Scientist: The target is an excisionase-family DNA binding domain-containing protein from Kytococcus: MSTQIPTPSRDWLAPDAAAEHLNVSPRTLRRMVSEGRIPAYRLGPRLIRFDVADLDAALRPIPTVGGGAR

The starting binder is a nanobody, numbered sequentially along its chain: QVQLQESGGGLVQPGGSLRLSCAASGDISSIIAVGWYRQAPGHQRELVAVKFSGGTIEYTESVKGRFTISRDNARKMVYLQMNSLKPEDTAVYYCNAGVEPSSRTSDPLENYWGQGTQVTVSS

The predicted pose of the binder on its target:
């Protein structure tokens, strides 16, 4: 376990990259957002980004390397 | 609870430079993204530049290499350095900030806007 973590920073992904990070389709990512499973951060009228920490939290329930398409 | 005020707009010749400033006040510790948008008459408001916490920066294609967004947290300022200005850059420029609310009961990011500053590029 890493014990020396630098000052936390947040990493942000666009929707296509976020879906790839979860190994799901873009449609599945949109469903997860609409179901409240993953927050989507909107800046201005159309810019949407995801916090990598939120994406990683959504992966936690699967103990193996995972995430298939849904 | 965040107020934004832009300044630094004006009239400049093609090829010239301007630096826009955006002063932020209020509960600024929860600002996780800052951006600049612009709107010309008869057009939709469009993204110019955005900077997220963690350092991610994005620009619209037409301004890459000419504009630079920066943020000074100690001075509570957001800047847009605009170089090599062109007539198509003429617009009202708006500062935008995304704030995480302290008690999340709705959207994860609340958006705040300044009132805008006019930039005019003409010979």
């Amino acid at each position: 376990m890493s014990t020396q973590i630098p000052t936390p920073s947040r990493d942000w992904l666009a929707p296509d990259a976020a879906a790839e990070h979860l190994n799901v389709s873009p449609r599945t990512l949109r469903r997860m957002v609409s179901e409240g499973r993953i927050p989507a951060y909107r800046l201005g009228p159309r810019l949407i980004r995801f916090d990598v920490a939120d994406l990683d939290a959504a992966l936690r329930p699967i103990p193996t390397v995972g995430g298939g398409a849904r | 609870q965040v107020q934004l005020q832009e300044s630094g707009g004006g009239l400049v010749q093609p090829g010239g430079s301007l630096r826009l400033s955006c002063a932020a006040s209020g509960d600024i510790s929860s600002i996780i993204a800052v951006g600049w948008y612009r709107q010309a008459p008869g057009h939709q408001r469009e993204l110019v530049a955005v900077k997220f916490s963690g350092g991610t920066i994005e620009y619209t294609e037409s301004v890459k290499g000419r504009f630079t967004i920066s943020r000074d947290n100690a001075r509570k300022m957001v800047y847009l350095q605009m170089n090599s200005l062109k007539p198509e850059d003429t617009a009202v420029y708006y500062c935008n900030a995304g704030v995480e609310p302290s008690s999340r009961t709705s959207d994860p990011l609340e958006n705040y806007w300044g009132q805008g500053t006019q930039v005019t590029v003409s010979s």

How does it sit?

Colleague: It covers target strand residues Y41 to L43, L47 and R49, plus neighbouring loops. Binder CDR1 and CDR2 meet target W12, CDR3 lies along target Y41 and L43, and the framework meets the target's G44–P45 turn. Binder E58 and E100 form salt bridges with target R49 and R10, respectively. All structures and outcomes here are computed by a predictive model, not measured.

Scientist: I32 in CDR1 packs against target W12 and Y41, and F52 in CDR2 against target W12, L47 and R49. Is I32L with F52Q predicted to be harmful or helpful?

Colleague: Very harmful, and the model cannot place the binder confidently. Glutamine removes an aromatic face and leucine shifts the branching, so either could spoil the fit around target W12.

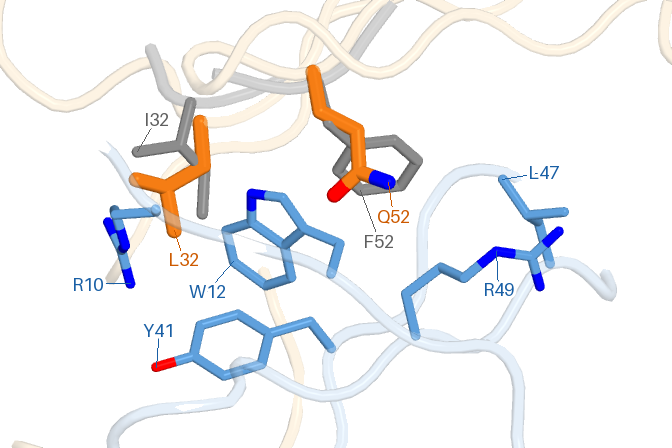
I32L and F52Q overlaid on the earlier pose near target W12, Y41, L47 and R49, with old side chains gray, new ones orange and target residues blue. The close-ups each come from a single predicted structure, whose polar contacts are dashed; the discussion ignores those that don't recur across predictions.

Scientist: S53 in CDR2 hydrogen-bonds to target W12, G54 brushes target S9 and R10, and G98 in CDR3 grazes target L43. Say we introduce S53A, G54S and G98W. Predicted gain, loss, or no real change?

Colleague: A large loss, with no reliable pose. Alanine lacks the hydroxyl, and replacing glycines may crowd the interface, but these effects can't be separated.

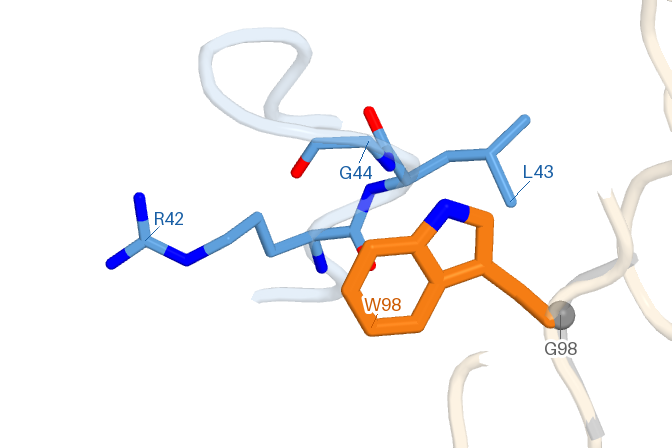
G98W overlaid on the earlier pose beside target R42, L43 and G44.

Scientist: Take S53T, again at the W12 contact, with N96T and S106T in CDR3. N96 packs against target L43, and S106 has no stable contact. Does the modelled binder become less sticky?

Colleague: No, it is predicted to be stickier, and this variant becomes the reference. T53 keeps the backbone hydrogen bond to target W12, T96 still meets target L43, and T106 brushes target G36, P39 and A40. The binder's L47 now touches the target's L47, while binder A33 and V50 leave target L43 and binder R45 loses its bond to target R46. Threonine's branching may steady these segments, though no single mutation can be credited.

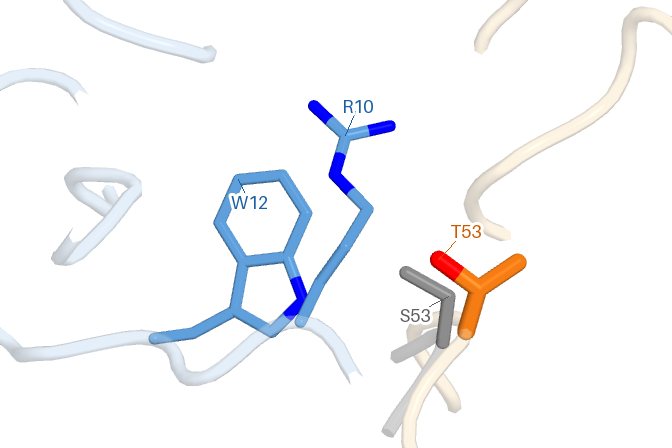
S53T beside target R10 and W12.

Scientist: What about F52R alone, replacing the ring against target W12, L47 and R49? Harmful or helpful in the prediction?

Colleague: Strongly harmful, leaving no dependable pose. Arginine probably suits this greasy patch poorly, and it would bring positive charge close to target R49.

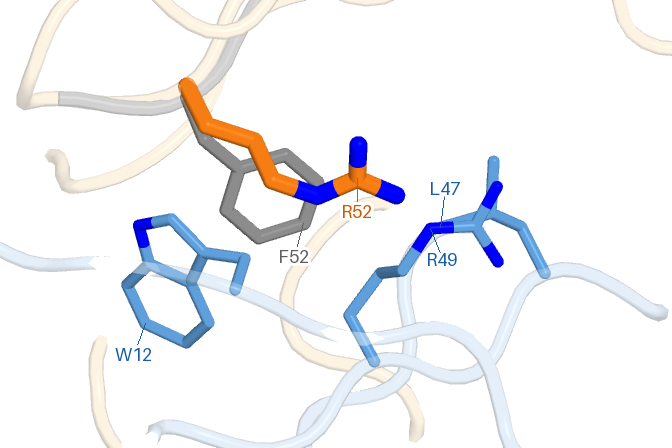
F52R overlaid on the earlier pose among target W12, L47 and R49.

Scientist: L109 in CDR3 rests against target Y41. Should we expect a gain or a loss from L109V?

Colleague: A large predicted loss. Yet V109 still meets target Y41, and binder V50 regains target L43, so the contacts don't explain it. Perhaps the shorter side chain fills the space less well.

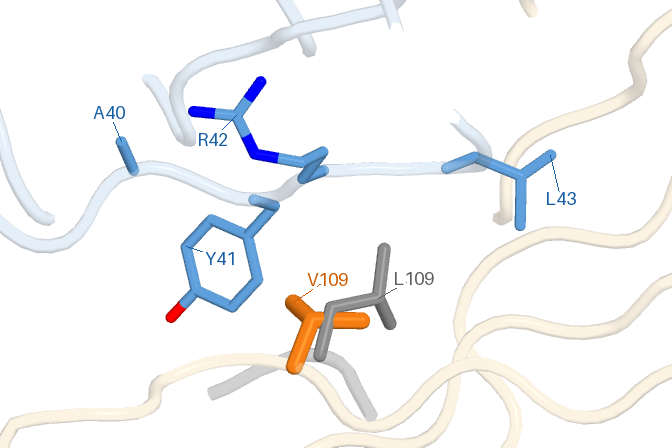
L109V near target A40, Y41, R42 and L43.

Scientist: F52G removes the side chain that lies on target W12, L47 and R49. Is that variant predicted to be less sticky?

Colleague: Yes, much less, and its placement becomes uncertain. Glycine adds neither charge nor bulk, which suggests that losing the ring's packing is damaging in itself.

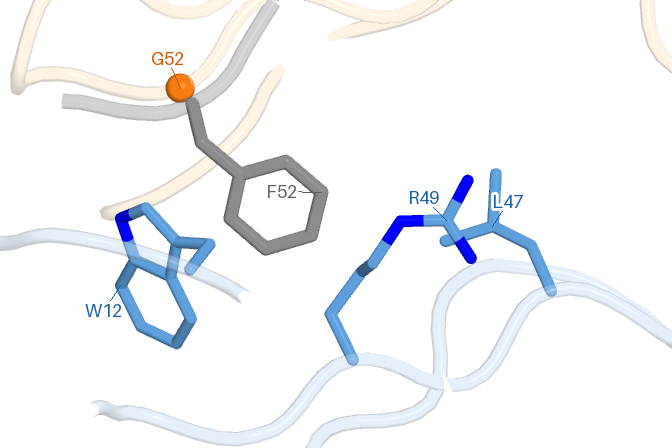
F52G overlaid on the earlier pose by target W12, L47 and R49.

Scientist: T53 bonds to target W12, and G54 grazes target R10. N111 in CDR3 hydrogen-bonds to the backbone of target R42 and G44 and packs against L43. Do T53M, G54L and N111D together help or harm the modelled complex?

Colleague: They harm it greatly, and no convincing pose emerges. Aspartate cannot donate hydrogen bonds as asparagine's amide does, and the bulkier CDR2 residues may not fit. Any of the three could be responsible.

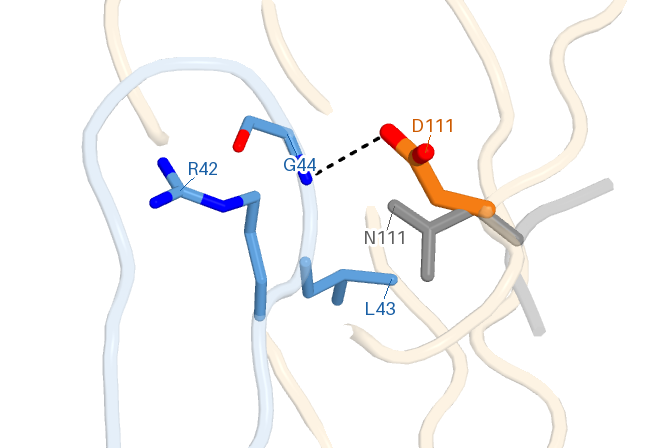
N111D beside target R42, L43 and G44.

Scientist: Suppose we make I32K, where isoleucine packs against target W12 and Y41. Predicted gain, loss, or little change?

Colleague: A heavy loss, with the binder's position unresolved. Lysine likely puts a charge where a compact hydrophobic side chain fits between aromatic rings.

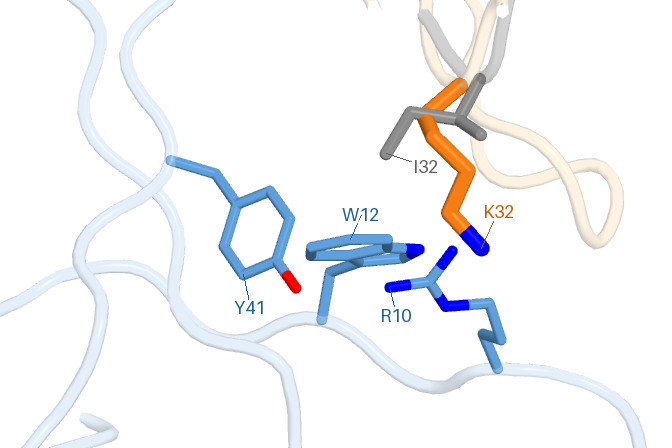
I32K overlaid on the earlier pose near target R10, W12 and Y41.

Scientist: G54 lightly touches target R10, while P108 in CDR3 sits on target P39 and Y41. With G54D and P108Y, is the binder expected to lose its grip?

Colleague: Yes, predicted binding is far weaker, with no trustworthy pose. Aspartate near an arginine sounds attractive, but the loop may need glycine's flexibility, or CDR3 may need proline's rigid shape.

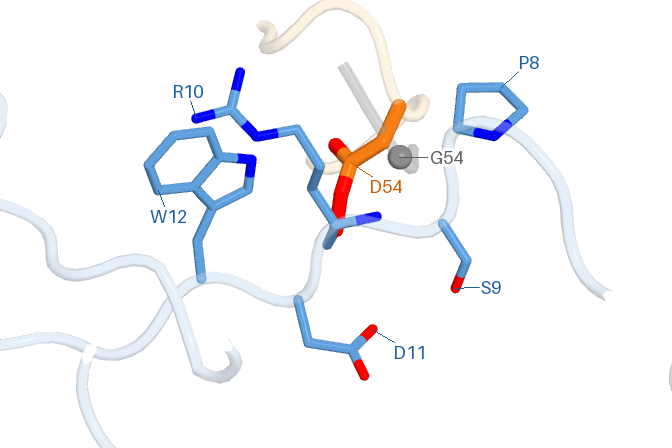
G54D beside the target loop from P8 to W12.

Scientist: D107 in CDR3 only skims target A40. Is D107L harmful or helpful, according to the model?

Colleague: Very harmful. L107 skims target A40 just the same, and binder L109 adds contact with target R42, so the contacts offer no clear cause. The aspartate might support the loop's shape or complement the arginine-rich target.

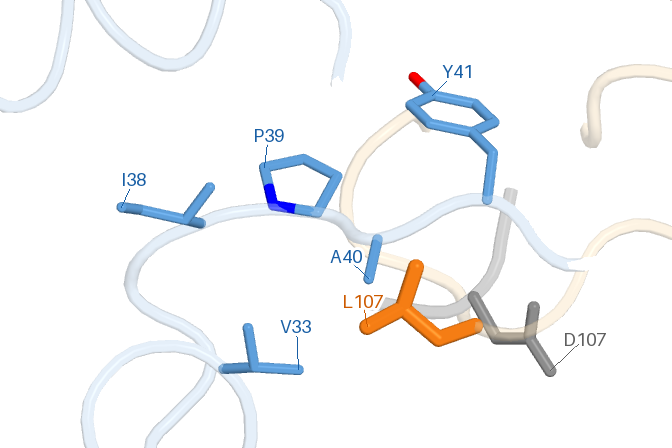
D107L near target V33 and I38 to Y41.

Scientist: Consider G98D, T106I and D107E in CDR3. The old residues make only glancing contacts: G98 with target L43, T106 with target G36, P39 and A40, and D107 with target A40. Computed gain or loss?

Colleague: A large loss, without a reliable pose. Position 107 stays acidic, so keeping that charge isn't enough in this combination. Aspartate beside the target's hydrophobic L43 is one possible culprit.

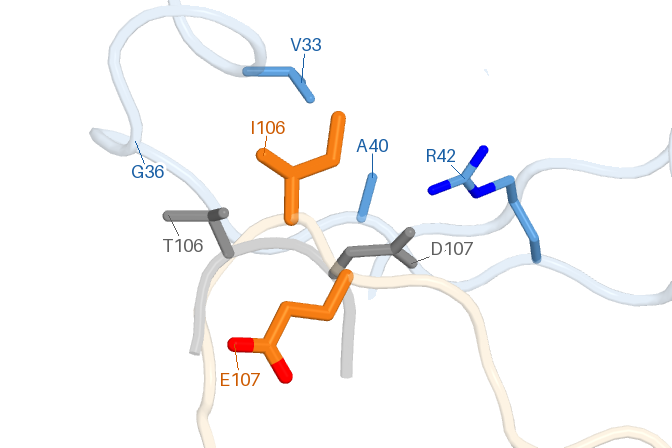
T106I and D107E near target V33, G36, A40 and R42.

Scientist: L109 lies on target Y41, and N111 bonds to the target backbone on either side of L43. Do L109Y and N111I make the modelled binder less sticky?

Colleague: Yes, far less, and the model settles on no clear arrangement. Isoleucine cannot make the amide's hydrogen bonds, and tyrosine may be too large, though neither is tested alone.

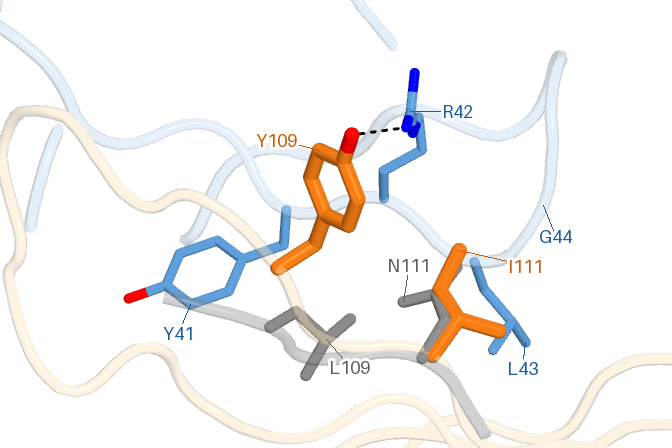
L109Y and N111I along target Y41 to G44.

Scientist: In the reference, T56 in CDR2 packs against target W12. Is T56N predicted to help or harm?

Colleague: To help, and it is carried into the new reference. N56 has no persistent target contact, so added packing can't explain it. Asparagine may suit the CDR2 turn better.

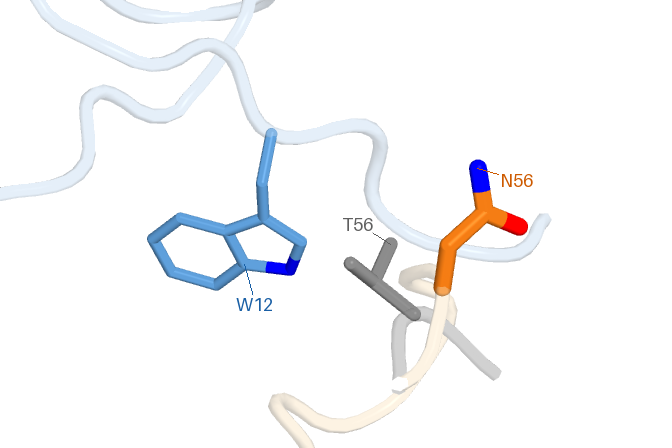
T56N near target W12.

Scientist: V50 in CDR2 touches target L47, and F52 still lies on target W12, L47 and R49. Say we make V50F and F52Y. Predicted gain, loss, or no real change?

Colleague: A large loss, with no credible pose. Position 52 stays aromatic, but its added hydroxyl or the new ring at 50 may overfill the space around target L47.

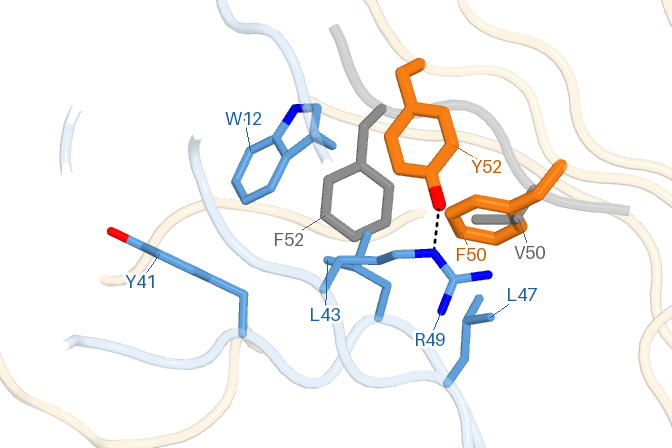
V50F and F52Y near target W12, L43, L47 and R49.

Scientist: Now F52L, at that same three-way contact, with N56I, where asparagine sits clear of the target. Is this variant expected to be less sticky?

Colleague: Yes, much less in the prediction. Both L52 and I56 pack against target W12, but position 52 no longer reaches target L47 or R49, and binder L47 loses target L47 too. Extra packing on the tryptophan apparently can't replace the ring's reach, though N56I may carry its own cost.

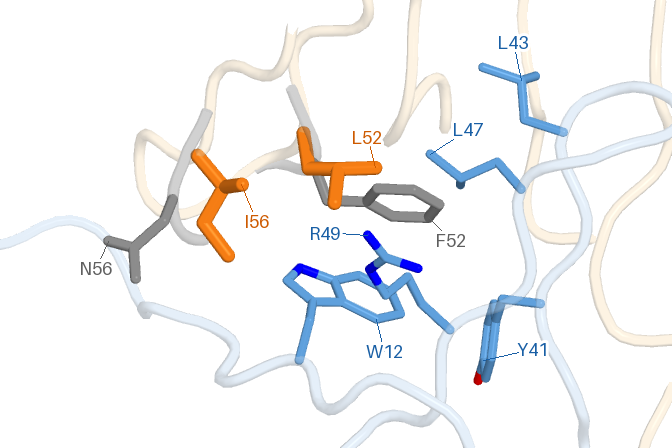
F52L and N56I near target W12, L47 and R49.

Scientist: Neither I57 in CDR2 nor P101 in CDR3 has a lasting target contact. Are I57P and P101R together harmful or helpful to the modelled complex?

Colleague: Helpful, so both join the reference. Neither new residue makes steady contact either. Moving prolines in and out could alter the loops' preferred shapes, but the cause, and each mutation's share, remain unclear.

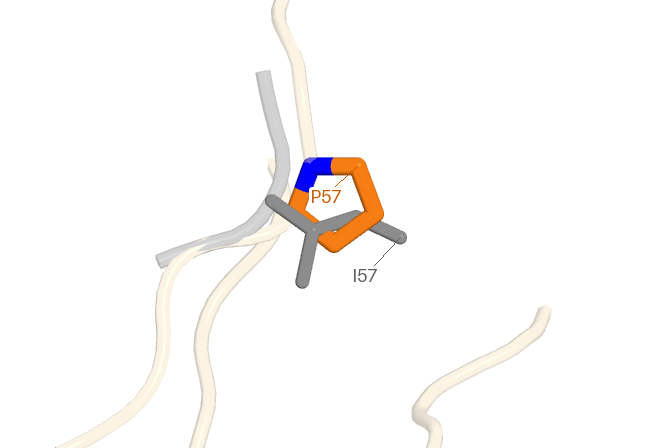
I57P, with no target residue close enough to be drawn.

Scientist: Where does that leave the design?

Colleague: The best overall carries S53T, T56N, I57P, N96T, P101R and S106T. It is predicted to bind far better than the start, with a confidently modelled interface. Its sequence is: QVQLQESGGGLVQPGGSLRLSCAASGDISSIIAVGWYRQAPGHQRELVAVKFTGGNPEYTESVKGRFTISRDNARKMVYLQMNSLKPEDTAVYYCTAGVERSSRTTDPLENYWGQGTQVTVSS

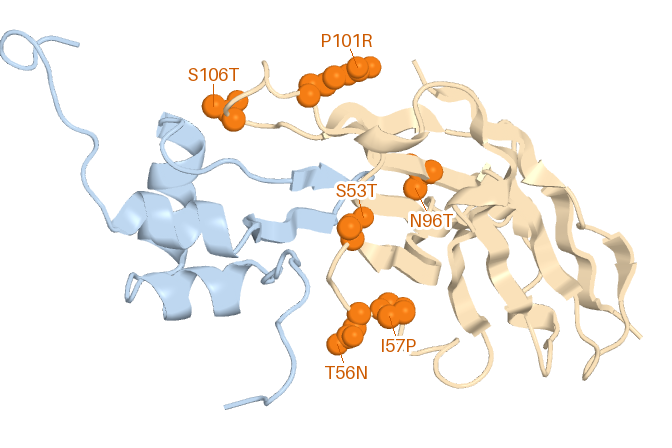
The whole final complex, with the target pale blue, the binder pale orange and side chains that differ from the start as orange spheres.

Scientist: So what does this target want from a binder?

Colleague: The predictions favor closely fitted hydrophobic side chains: binder I32 against target W12 and Y41, F52 spanning target W12, L47 and R49, and L109 on target Y41 and L43. Single mutations support each of those. Binder V50 and L47 add packing on target L47, T96 on target L43, and P108 on target P39 and Y41.

Around that core, the favored design has hydrogen bonds from binder Y37, T106 and N111 to the target's backbone, and from T53's backbone to target W12. Binder E58 and E100 pair with target R49 and R10, though Y37 and these glutamates are never varied.

The predictions argue against positive charge at binder 32 or 52, losing the ring at 52, shortening L109, or swapping D107 for leucine. Variants replacing G54, G98 or N111 also fare poorly, but always alongside other mutations. The modelled gains come from modest threonine substitutions and changes at the interface's edge, with the central hydrophobic residues left intact.